Fitting a nanobody to a putative quinol monooxygenase

How does one small protein hold both a helix and the edge of a strand? A helix offers mostly side chains to fit around, while a strand edge offers backbone groups that need hydrogen-bond partners. Our site, on a putative quinol monooxygenase from Bacteroidota, has both. None of these binders has been made or tested; structures and outcomes alike are computed.

The target sequence is: MNINLTAIIKSTEGNSDAMKALLLELLADSRKESACIQYDLHQDRENRNVFLFHEIWENQEGLDLHNSQPHIARFVSESVHIIDGPVIIHNTEKLA

The starting nanobody is: QVQLVETGGGLVQPGGSLRLSCAASGFTFSKRNMGWARQVPGKGLEWVSYISSNGIIDYQDSVKGRFTISRDNAKSTVYLQMNSLKPEDTAVYYCATWYYDYSSGEFKPSWGQGTQVTVSS

In silico complex, binder last:
């Protein structure tokens, strides 16, 4: 059963361009994972500090492996001074 | 509550070795990804190495072949063996862990207080 996630990341004031660059690197590496079906990045039009990933993973094992990847560790380390709060993740049911 | 305590830092000459330890408590260590980052003076925090709960290990290119990360789940401890140290390795080294908190819906890392490593002749 596919896993559908929406992850919300906020940058601190003045750091949206730096966050965008980090998230694009994370996207490129995440898309190379065999279990990754979808990994799309969106930026809110009004609040430029708000970013959303829309993700689809083949199964829980694939998602668990994703959270173990080097590119996640890099993101965690390199975003520490520009992230505003925790990443919020919604594990969703696709309705349509 | 998550606690991470780094030890093993100090002053060492170029070419020397140090072993950092990070004692962890307040969570199920064997299920958590662990890593090391460093704060180099005048630069941002940079990733150094990580070891996943599933045994995946990786290193930043600048330390590959010189640093070795390991973990001891029975002691809830992660280690960083640093060999062939260079002046550019001078930094405060932080232990970290991250996980998804299903009950809160948050992905939030936790950090230790850091240990100073100084490589100087």
């Amino acid at each position: 059963m596919n896993i559908n996630l929406t992850a919300i990341i906020k940058s601190t004031e003045g750091n949206s361009d730096a966050m965008k660059a980090l998230l694009l690197e994370l996207l490129a590496d995440s898309r190379k994972e065999s279990a990754c079906i979808q990994y799309d990045l969106h930026q809110d039009r009004e609040n430029r500090n708000v970013f959303l990933f829309h993700e689809i993973w083949e199964n829980q094992e694939g998602l668990d492996l994703h959270n173990s990847q080097p590119h996640i560790a890099r993101f965690v380390s390199e975003s520490v001074h520009i992230i505003d709060g925790p990443v919020i993740i919604h594990n969703t049911e696709k309705l349509a | 509550q998550v606690q991470l305590v780094e030890t093993g830092g100090g002053l060492v000459q170029p070419g020397g070795s140090l072993r950092l330890s990070c004692a962890a408590s307040g969570f199920t260590f064997s299920k958590r990804n662990m890593g090391w980052a460093r704060q180099v003076p005048g630069k941002g925090l940079e990733w150094v190495s990580y070891i996943s709960s599933n045994g995946i290990i990786d290193y930043q290119d600048s330390v590959k072949g010189r640093f070795t990360i390991s973990r001891d789940n029975a002691k809830s401890t992660v280690y960083l063996q640093m060999n062939s140290l260079k002046p550019e390795d001078t930094a405060v080294y932080y232990c970290a862990t991250w996980y998804y908190d299903y009950s809160s819906g948050e992905f939030k890392p936790s950090w230790g207080q850091g240990t100073q490593v100084t490589v100087s002749s």

Numbering runs sequentially along each chain, without an antibody scheme. At the start, the binder's CDR3 pairs with the backbone of target Val87 and Ile89, while its CDR2 and framework cover the largely helical stretch from target Ser68 to Val80. This design is our first lead.

N33Y/N54A, compared with the current lead, is predicted to reduce affinity sharply. Binder Asn33 normally hydrogen-bonds to the backbone of target Asn67, and binder Asn54 grazes target Ser68. The variant cannot be placed reliably, so crowding by the bulky tyrosine is only a guess.

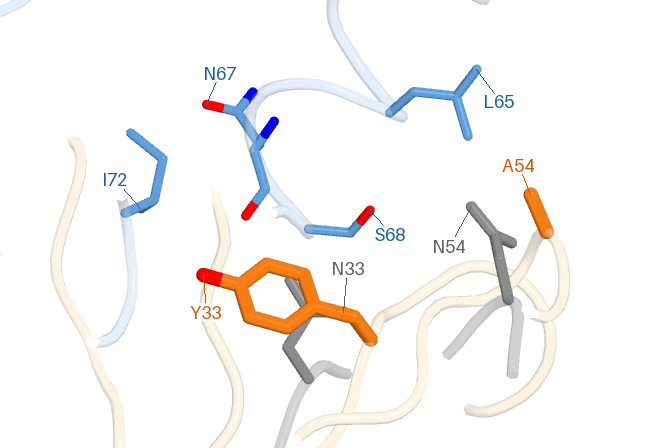
N33Y/N54A, with old side chains gray, new ones orange, and target Leu65, Asn67, Ser68 and Ile72 blue. Dashes in these pictures mark polar contacts in a single prediction; the text follows the consensus of the predictions, so the two can differ.

Applied to this binder, N33G/S52N/F107H is predicted to be very detrimental to binding. In the lead, Asn33 and Ser52 meet target Ser68, and Phe107 rests against target Val76. No dependable complex emerges. Glycine removes a side chain and histidine makes a greasy ring polar, so either might be responsible.

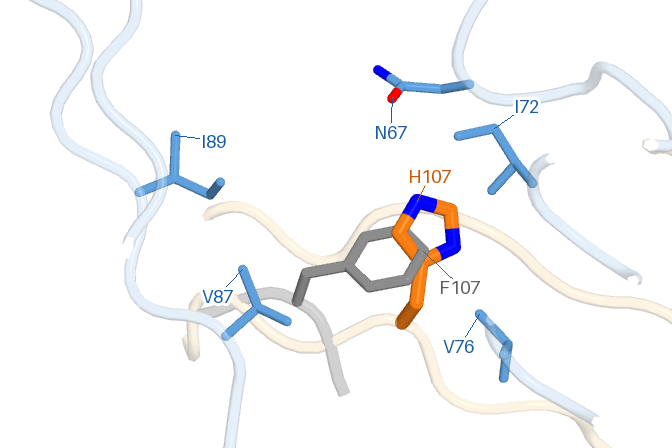
F107H beside target Ile72, Val76, Val87 and Ile89.

With W98L/F107L in place, the binder is expected to bind far worse, and its position becomes uncertain. Binder Trp98 covers target Ile72 and Ala73 and hydrogen-bonds to the Asn67 backbone. A leucine side chain cannot make that bond, and two leucines probably underfill the space of the aromatic rings.

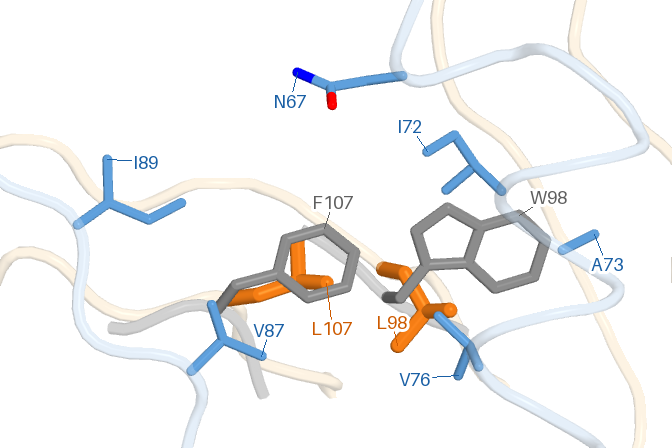
W98L/F107L among target Asn67, Ile72, Ala73 and Val76.

For S52T/D58Y, predicted affinity improves, and this becomes the current lead. Binder Thr52 keeps the contact with target Ser68, while Tyr58 gives up the one Asp58 had with target Pro70, which hardly explains a gain. The cause may lie nearby: binder Trp47 leaves target Arg74 for Val76 and hydrogen-bonds to Ser77 and the Ala73 backbone, although binder Tyr50 releases target Ser68.

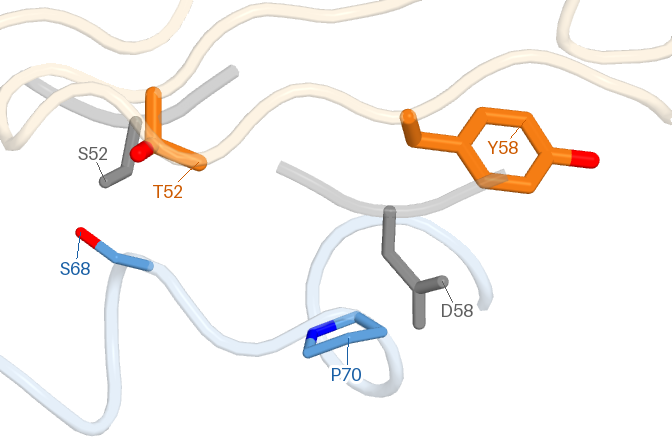
S52T/D58Y near target Ser68 and Pro70.

The E106I/P109V variant is predicted to bind less avidly than the current lead. Binder Val109 meets target Val76 as proline does, but Ile106 retains only target Pro86 and loses Ile88. Binder Lys108 also leaves Pro86. These losses may outweigh a new hydrogen bond from binder Tyr102 to target Asp64.

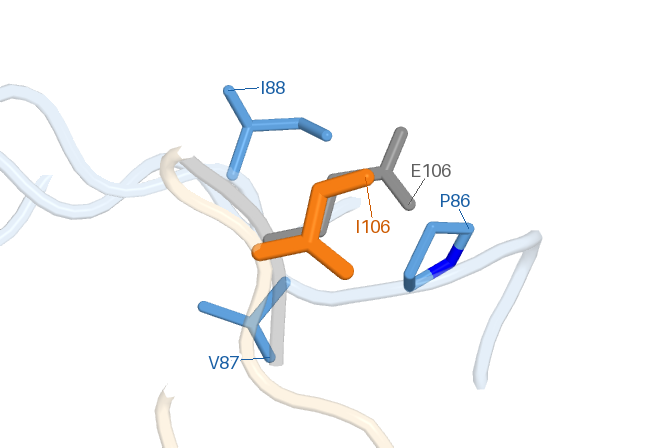
E106I alongside target Pro86, Val87 and Ile88.

Y100F/G105I is predicted to reduce affinity relative to the lead. Binder Phe100 still touches target Asn67 and Ile89, adding a backbone hydrogen bond to Asn67, and Ile105 keeps the backbone pairing with target Ile89. The contacts do not explain this loss.

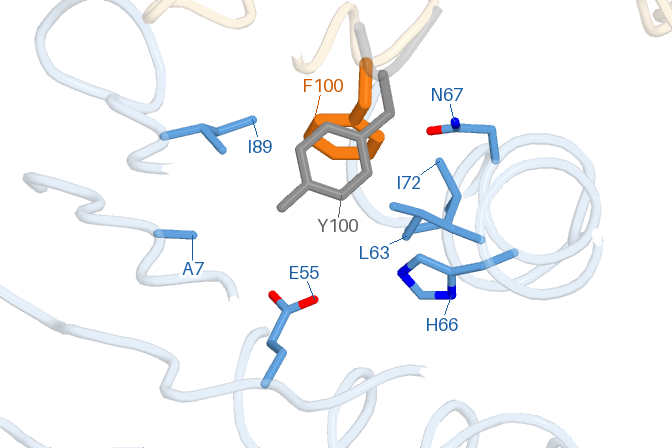
Y100F among target Leu63, His66, Asn67 and Ile89.

N33S/E106S is predicted to be detrimental to binding. Binder Ser33 loses the hydrogen bond to target Asn67, and Ser106 only skims the region where glutamate lies against target Pro86 and Ile88. Both serines may be too short, even though binder Asn54 gains a hydrogen bond to target Ser68.

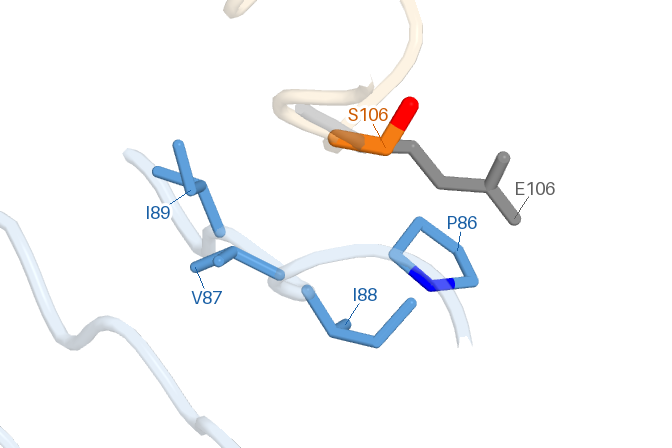
E106S beside target Pro86 through Ile89.

With N54D/E106M, the binder is expected to bind far worse, and no trustworthy arrangement appears. The pair adds a charge near target Leu65 and Ser68 and removes one near Pro86 and Ile88. We cannot tell which matters.

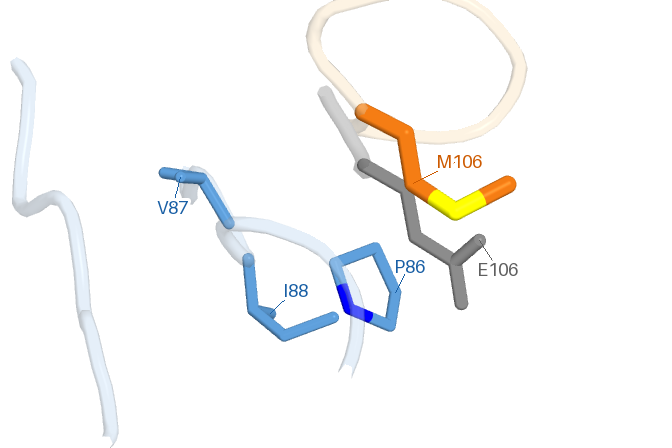
E106M near target Pro86, Val87 and Ile88.

For T52N/N54Y, predicted affinity worsens. Binder Asn52 still meets target Ser68, while Tyr54 trades glancing contacts with target Leu65 and Ser68 for a place against Asp64. A ring beside a carboxylate may be a poor bargain, but the contacts give no clear cause.

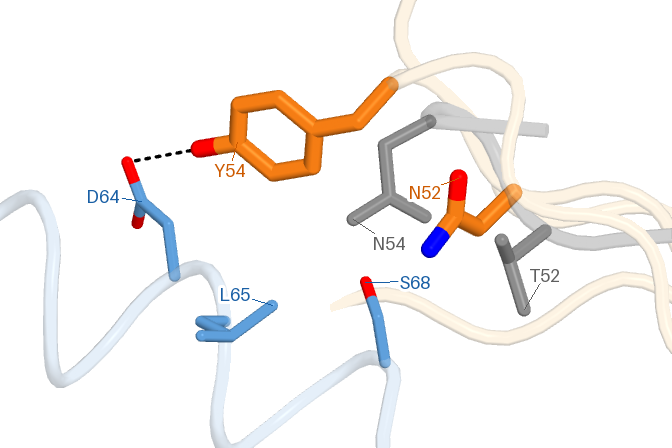
T52N/N54Y facing target Asp64, Leu65 and Ser68.

The Y50H/Y99I/F107K variant is predicted to bind far less avidly, with no reliable geometry. In the lead, Tyr50 touches target Ala73, Tyr99 has no lasting partner, and Phe107 nestles among target Phe75, Val76 and Val87. Burying a charged lysine in that hydrophobic patch is a plausible cost.

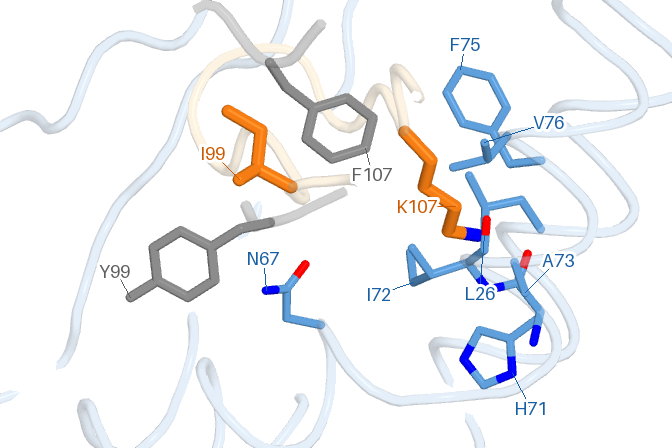
Y99I/F107K laid onto the earlier design's pose, with target Ile72, Phe75 and Val76.

Y50V/Y99R/G105M, compared with the current lead, is predicted to enhance affinity, and all three substitutions carry forward. Binder Met105 keeps the backbone bond to target Ile89 and adds contact with His90. Val50 only brushes the target, and Arg99 finds no steady partner. Binder Leu45 gains target Ser77, while Trp47 shifts to target Pro70 and Arg74, giving up Val76 and its hydrogen bonds. Either the added surface or the resettled framework could be helping.

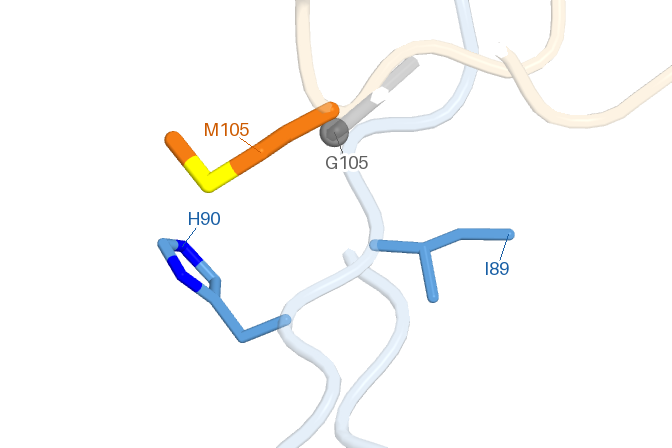
G105M beside target Ile89 and His90.

Applied to this new lead, I56R/Y102W/E106I is predicted to be severely detrimental to binding. Beforehand, binder Ile56 grazes target Leu65, Tyr102 hydrogen-bonds to target Gln60, and Glu106 lies against target Pro86 and Ile88. The new complex is too uncertain to read, although E106I has appeared in a losing variant before.

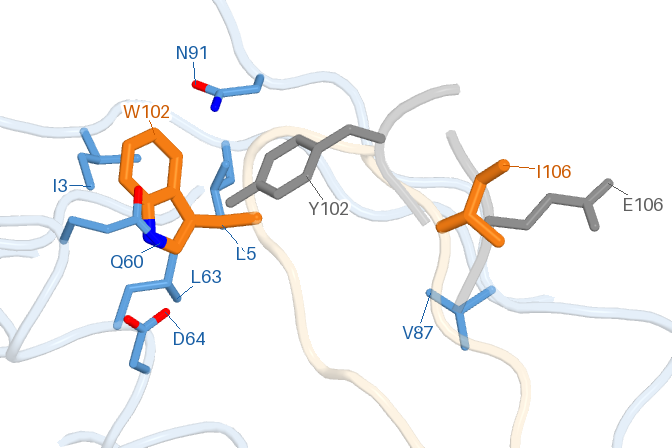
Y102W/E106I laid onto the earlier design's pose, with target Leu5, Gln60, Leu63 and Val87.

With W98K/E106F in place, the binder is expected to bind far worse and finds no convincing position. Binder Trp98 by now spans target Ile72, Ala73 and Val76. A flexible, charged lysine probably suits that surface badly, though losing Glu106 may contribute.

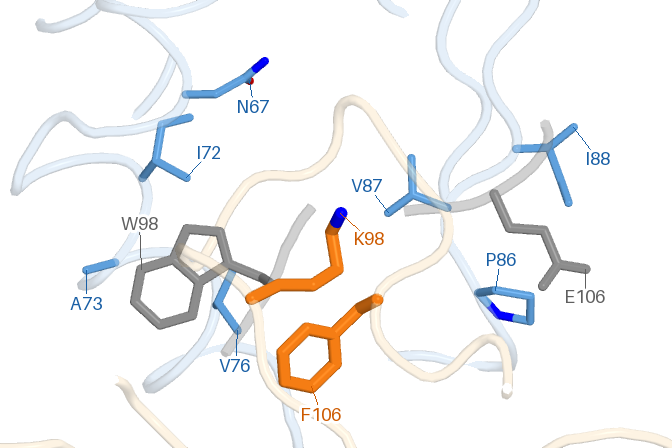
W98K/E106F with target Ile72, Ala73, Val76, Pro86 and Ile88.

For N33Y/Y58L, predicted affinity falls steeply, leaving no dependable structure. In the current lead, Tyr58 hydrogen-bonds to target Gln69 and leans on Pro70, and leucine cannot supply that bond. Binder Asn33 now makes only faint contact with target Asn67 and Ser68, but tyrosine might again be too large.

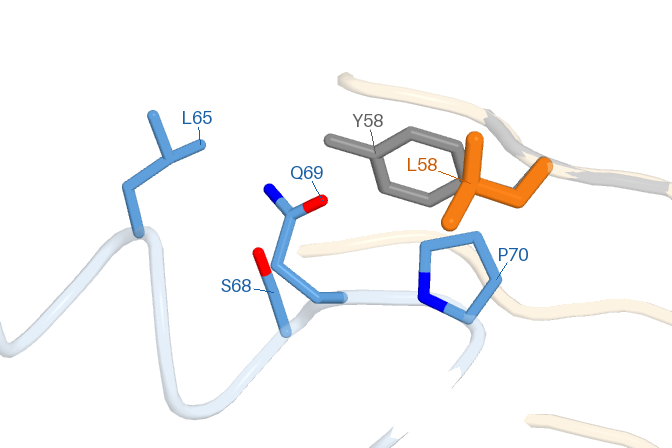
Y58L laid onto the earlier design's pose, near target Gln69 and Pro70.

The F107I/P109L variant is predicted to bind far less avidly and cannot be positioned with confidence. Both original binder residues touch target Val76. Since both replacements are hydrophobic, the loss suggests that shape matters here as well as greasiness.

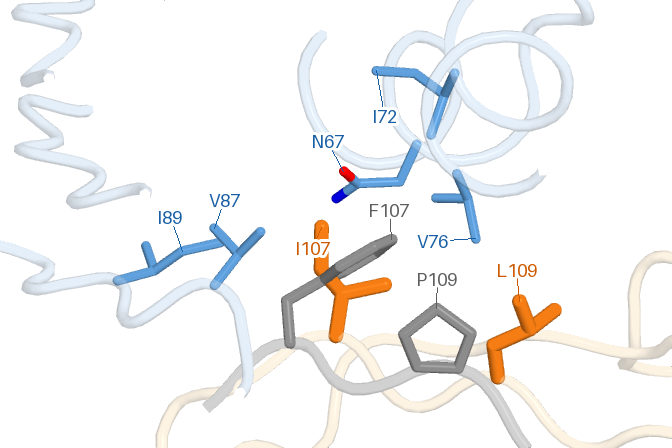
F107I/P109L around target Val76, Val87 and Ile89.

Y58S/E106Y is predicted to reduce affinity greatly, again without a reliable complex. Binder Ser58 is probably too short to reach target Gln69, and Tyr106 may fit poorly beside target Pro86 and Ile88.

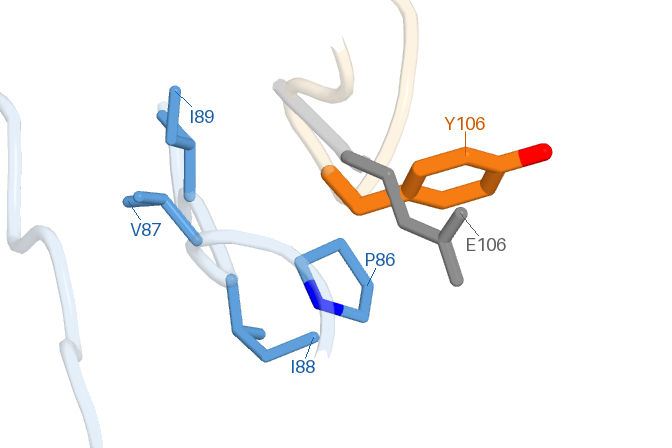
E106Y alongside target Pro86 through Ile89.

Y100E/M105R is predicted to be neutral for binding, so the lead stays. Binder Glu100 loses tyrosine's hydrogen bond and packing with target Ile89. Arg105 loses target His90 but preserves the backbone pairing with Ile89. Those side-chain contacts seem dispensable, unless the substitutions offset each other.

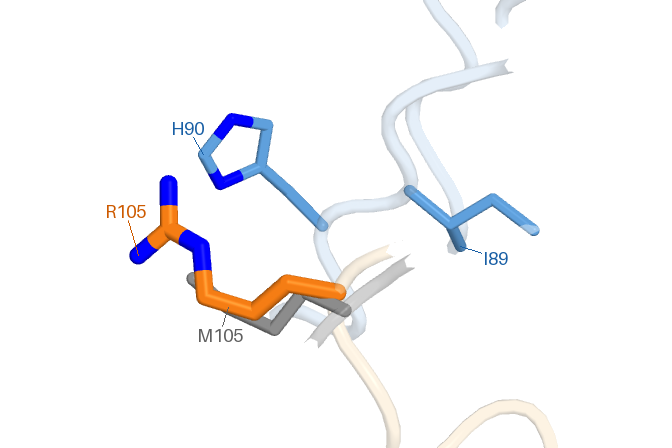
M105R beside target Ile89 and His90.

With Y102W/P109V, the binder is expected to bind better, and it becomes the current lead. Binder Trp102 exchanges the hydrogen bond to target Gln60 for a broad seat on Leu5, Leu63, Ile89 and Asn91, while Val109 stays against target Val76. Binder Tyr100 gains target Leu63 and Asn67 but loses its bond to Ile89, and binder Glu106 and Lys108 release target Ile88 and Pro86, respectively. Burying the indole is an attractive explanation, though nothing isolates it. Notice that both substitutions appeared earlier in losing variants, each time with E106I.

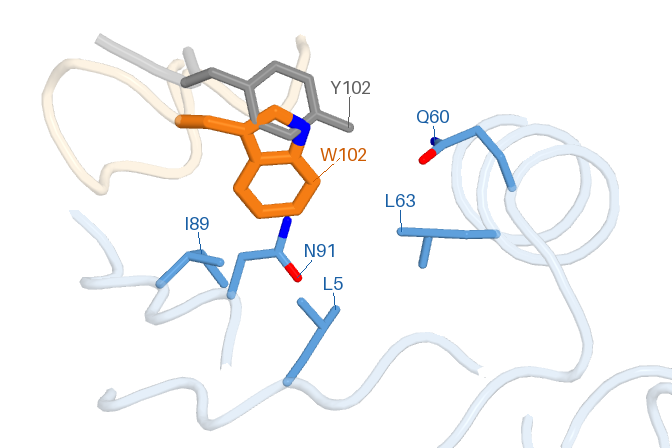
Y102W among target Leu5, Gln60, Leu63, Ile89 and Asn91.

For V50Y/M105G, predicted affinity worsens sharply, and the placement becomes unreliable. In the lead, Val50 skims target Ser68 and Ala73, and Met105 pairs with the backbone of target Ile89. Earlier leads accommodate both restored residues, so their effect seems to depend on the rest of the interface.

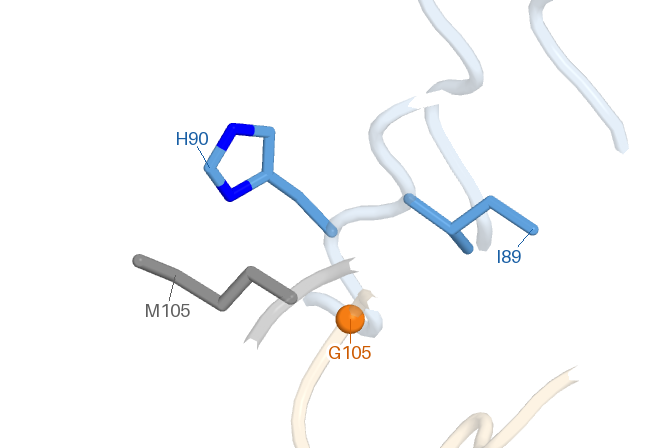
M105G next to target Ile89 and His90.

The best design overall carries Y50V/S52T/D58Y/Y99R/Y102W/G105M/P109V. It is predicted to bind far better than the start, with a confidently modelled interface.

Its sequence is: QVQLVETGGGLVQPGGSLRLSCAASGFTFSKRNMGWARQVPGKGLEWVSVITSNGIIYYQDSVKGRFTISRDNAKSTVYLQMNSLKPEDTAVYYCATWRYDWSSMEFKVSWGQGTQVTVSS

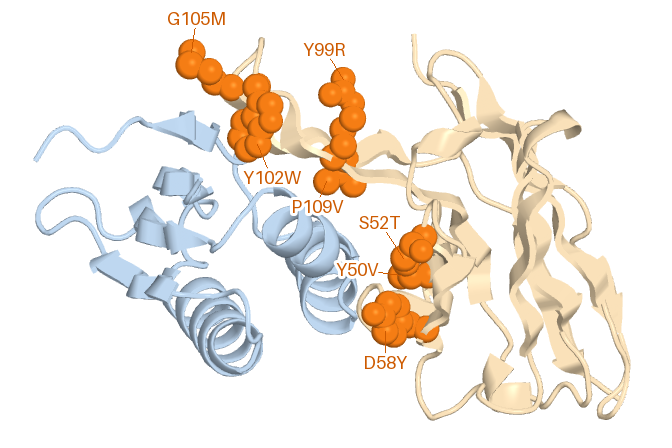
The final complex, with the target pale blue, the binder pale orange and side chains changed from the start as orange spheres.

So what does this target want? The predictions favor an aromatic core in the binder's CDR3: Trp98 over target Ile72, Ala73 and Val76, bonded to the Asn67 backbone; Phe107 against target Val76, Val87 and Ile89; and Trp102 on the patch around target Leu5 and Leu63. They favor backbone pairing from binder positions 105 and 107 to target Ile89 and Val87. Along the helix, they favor the binder's hydrophobic Leu45, Trp47, Val109 and Trp111, with Tyr58 reaching target Gln69 and Pro70. In this setting, binder Val50 and Met105 are best kept together.

The predictions argue against shrinking or charging binder Trp98 and Phe107, and against replacing Asn33, Asn54 or Glu106. Every variant that does so loses ground, but each carries several substitutions, so the warning for any single position remains an inference.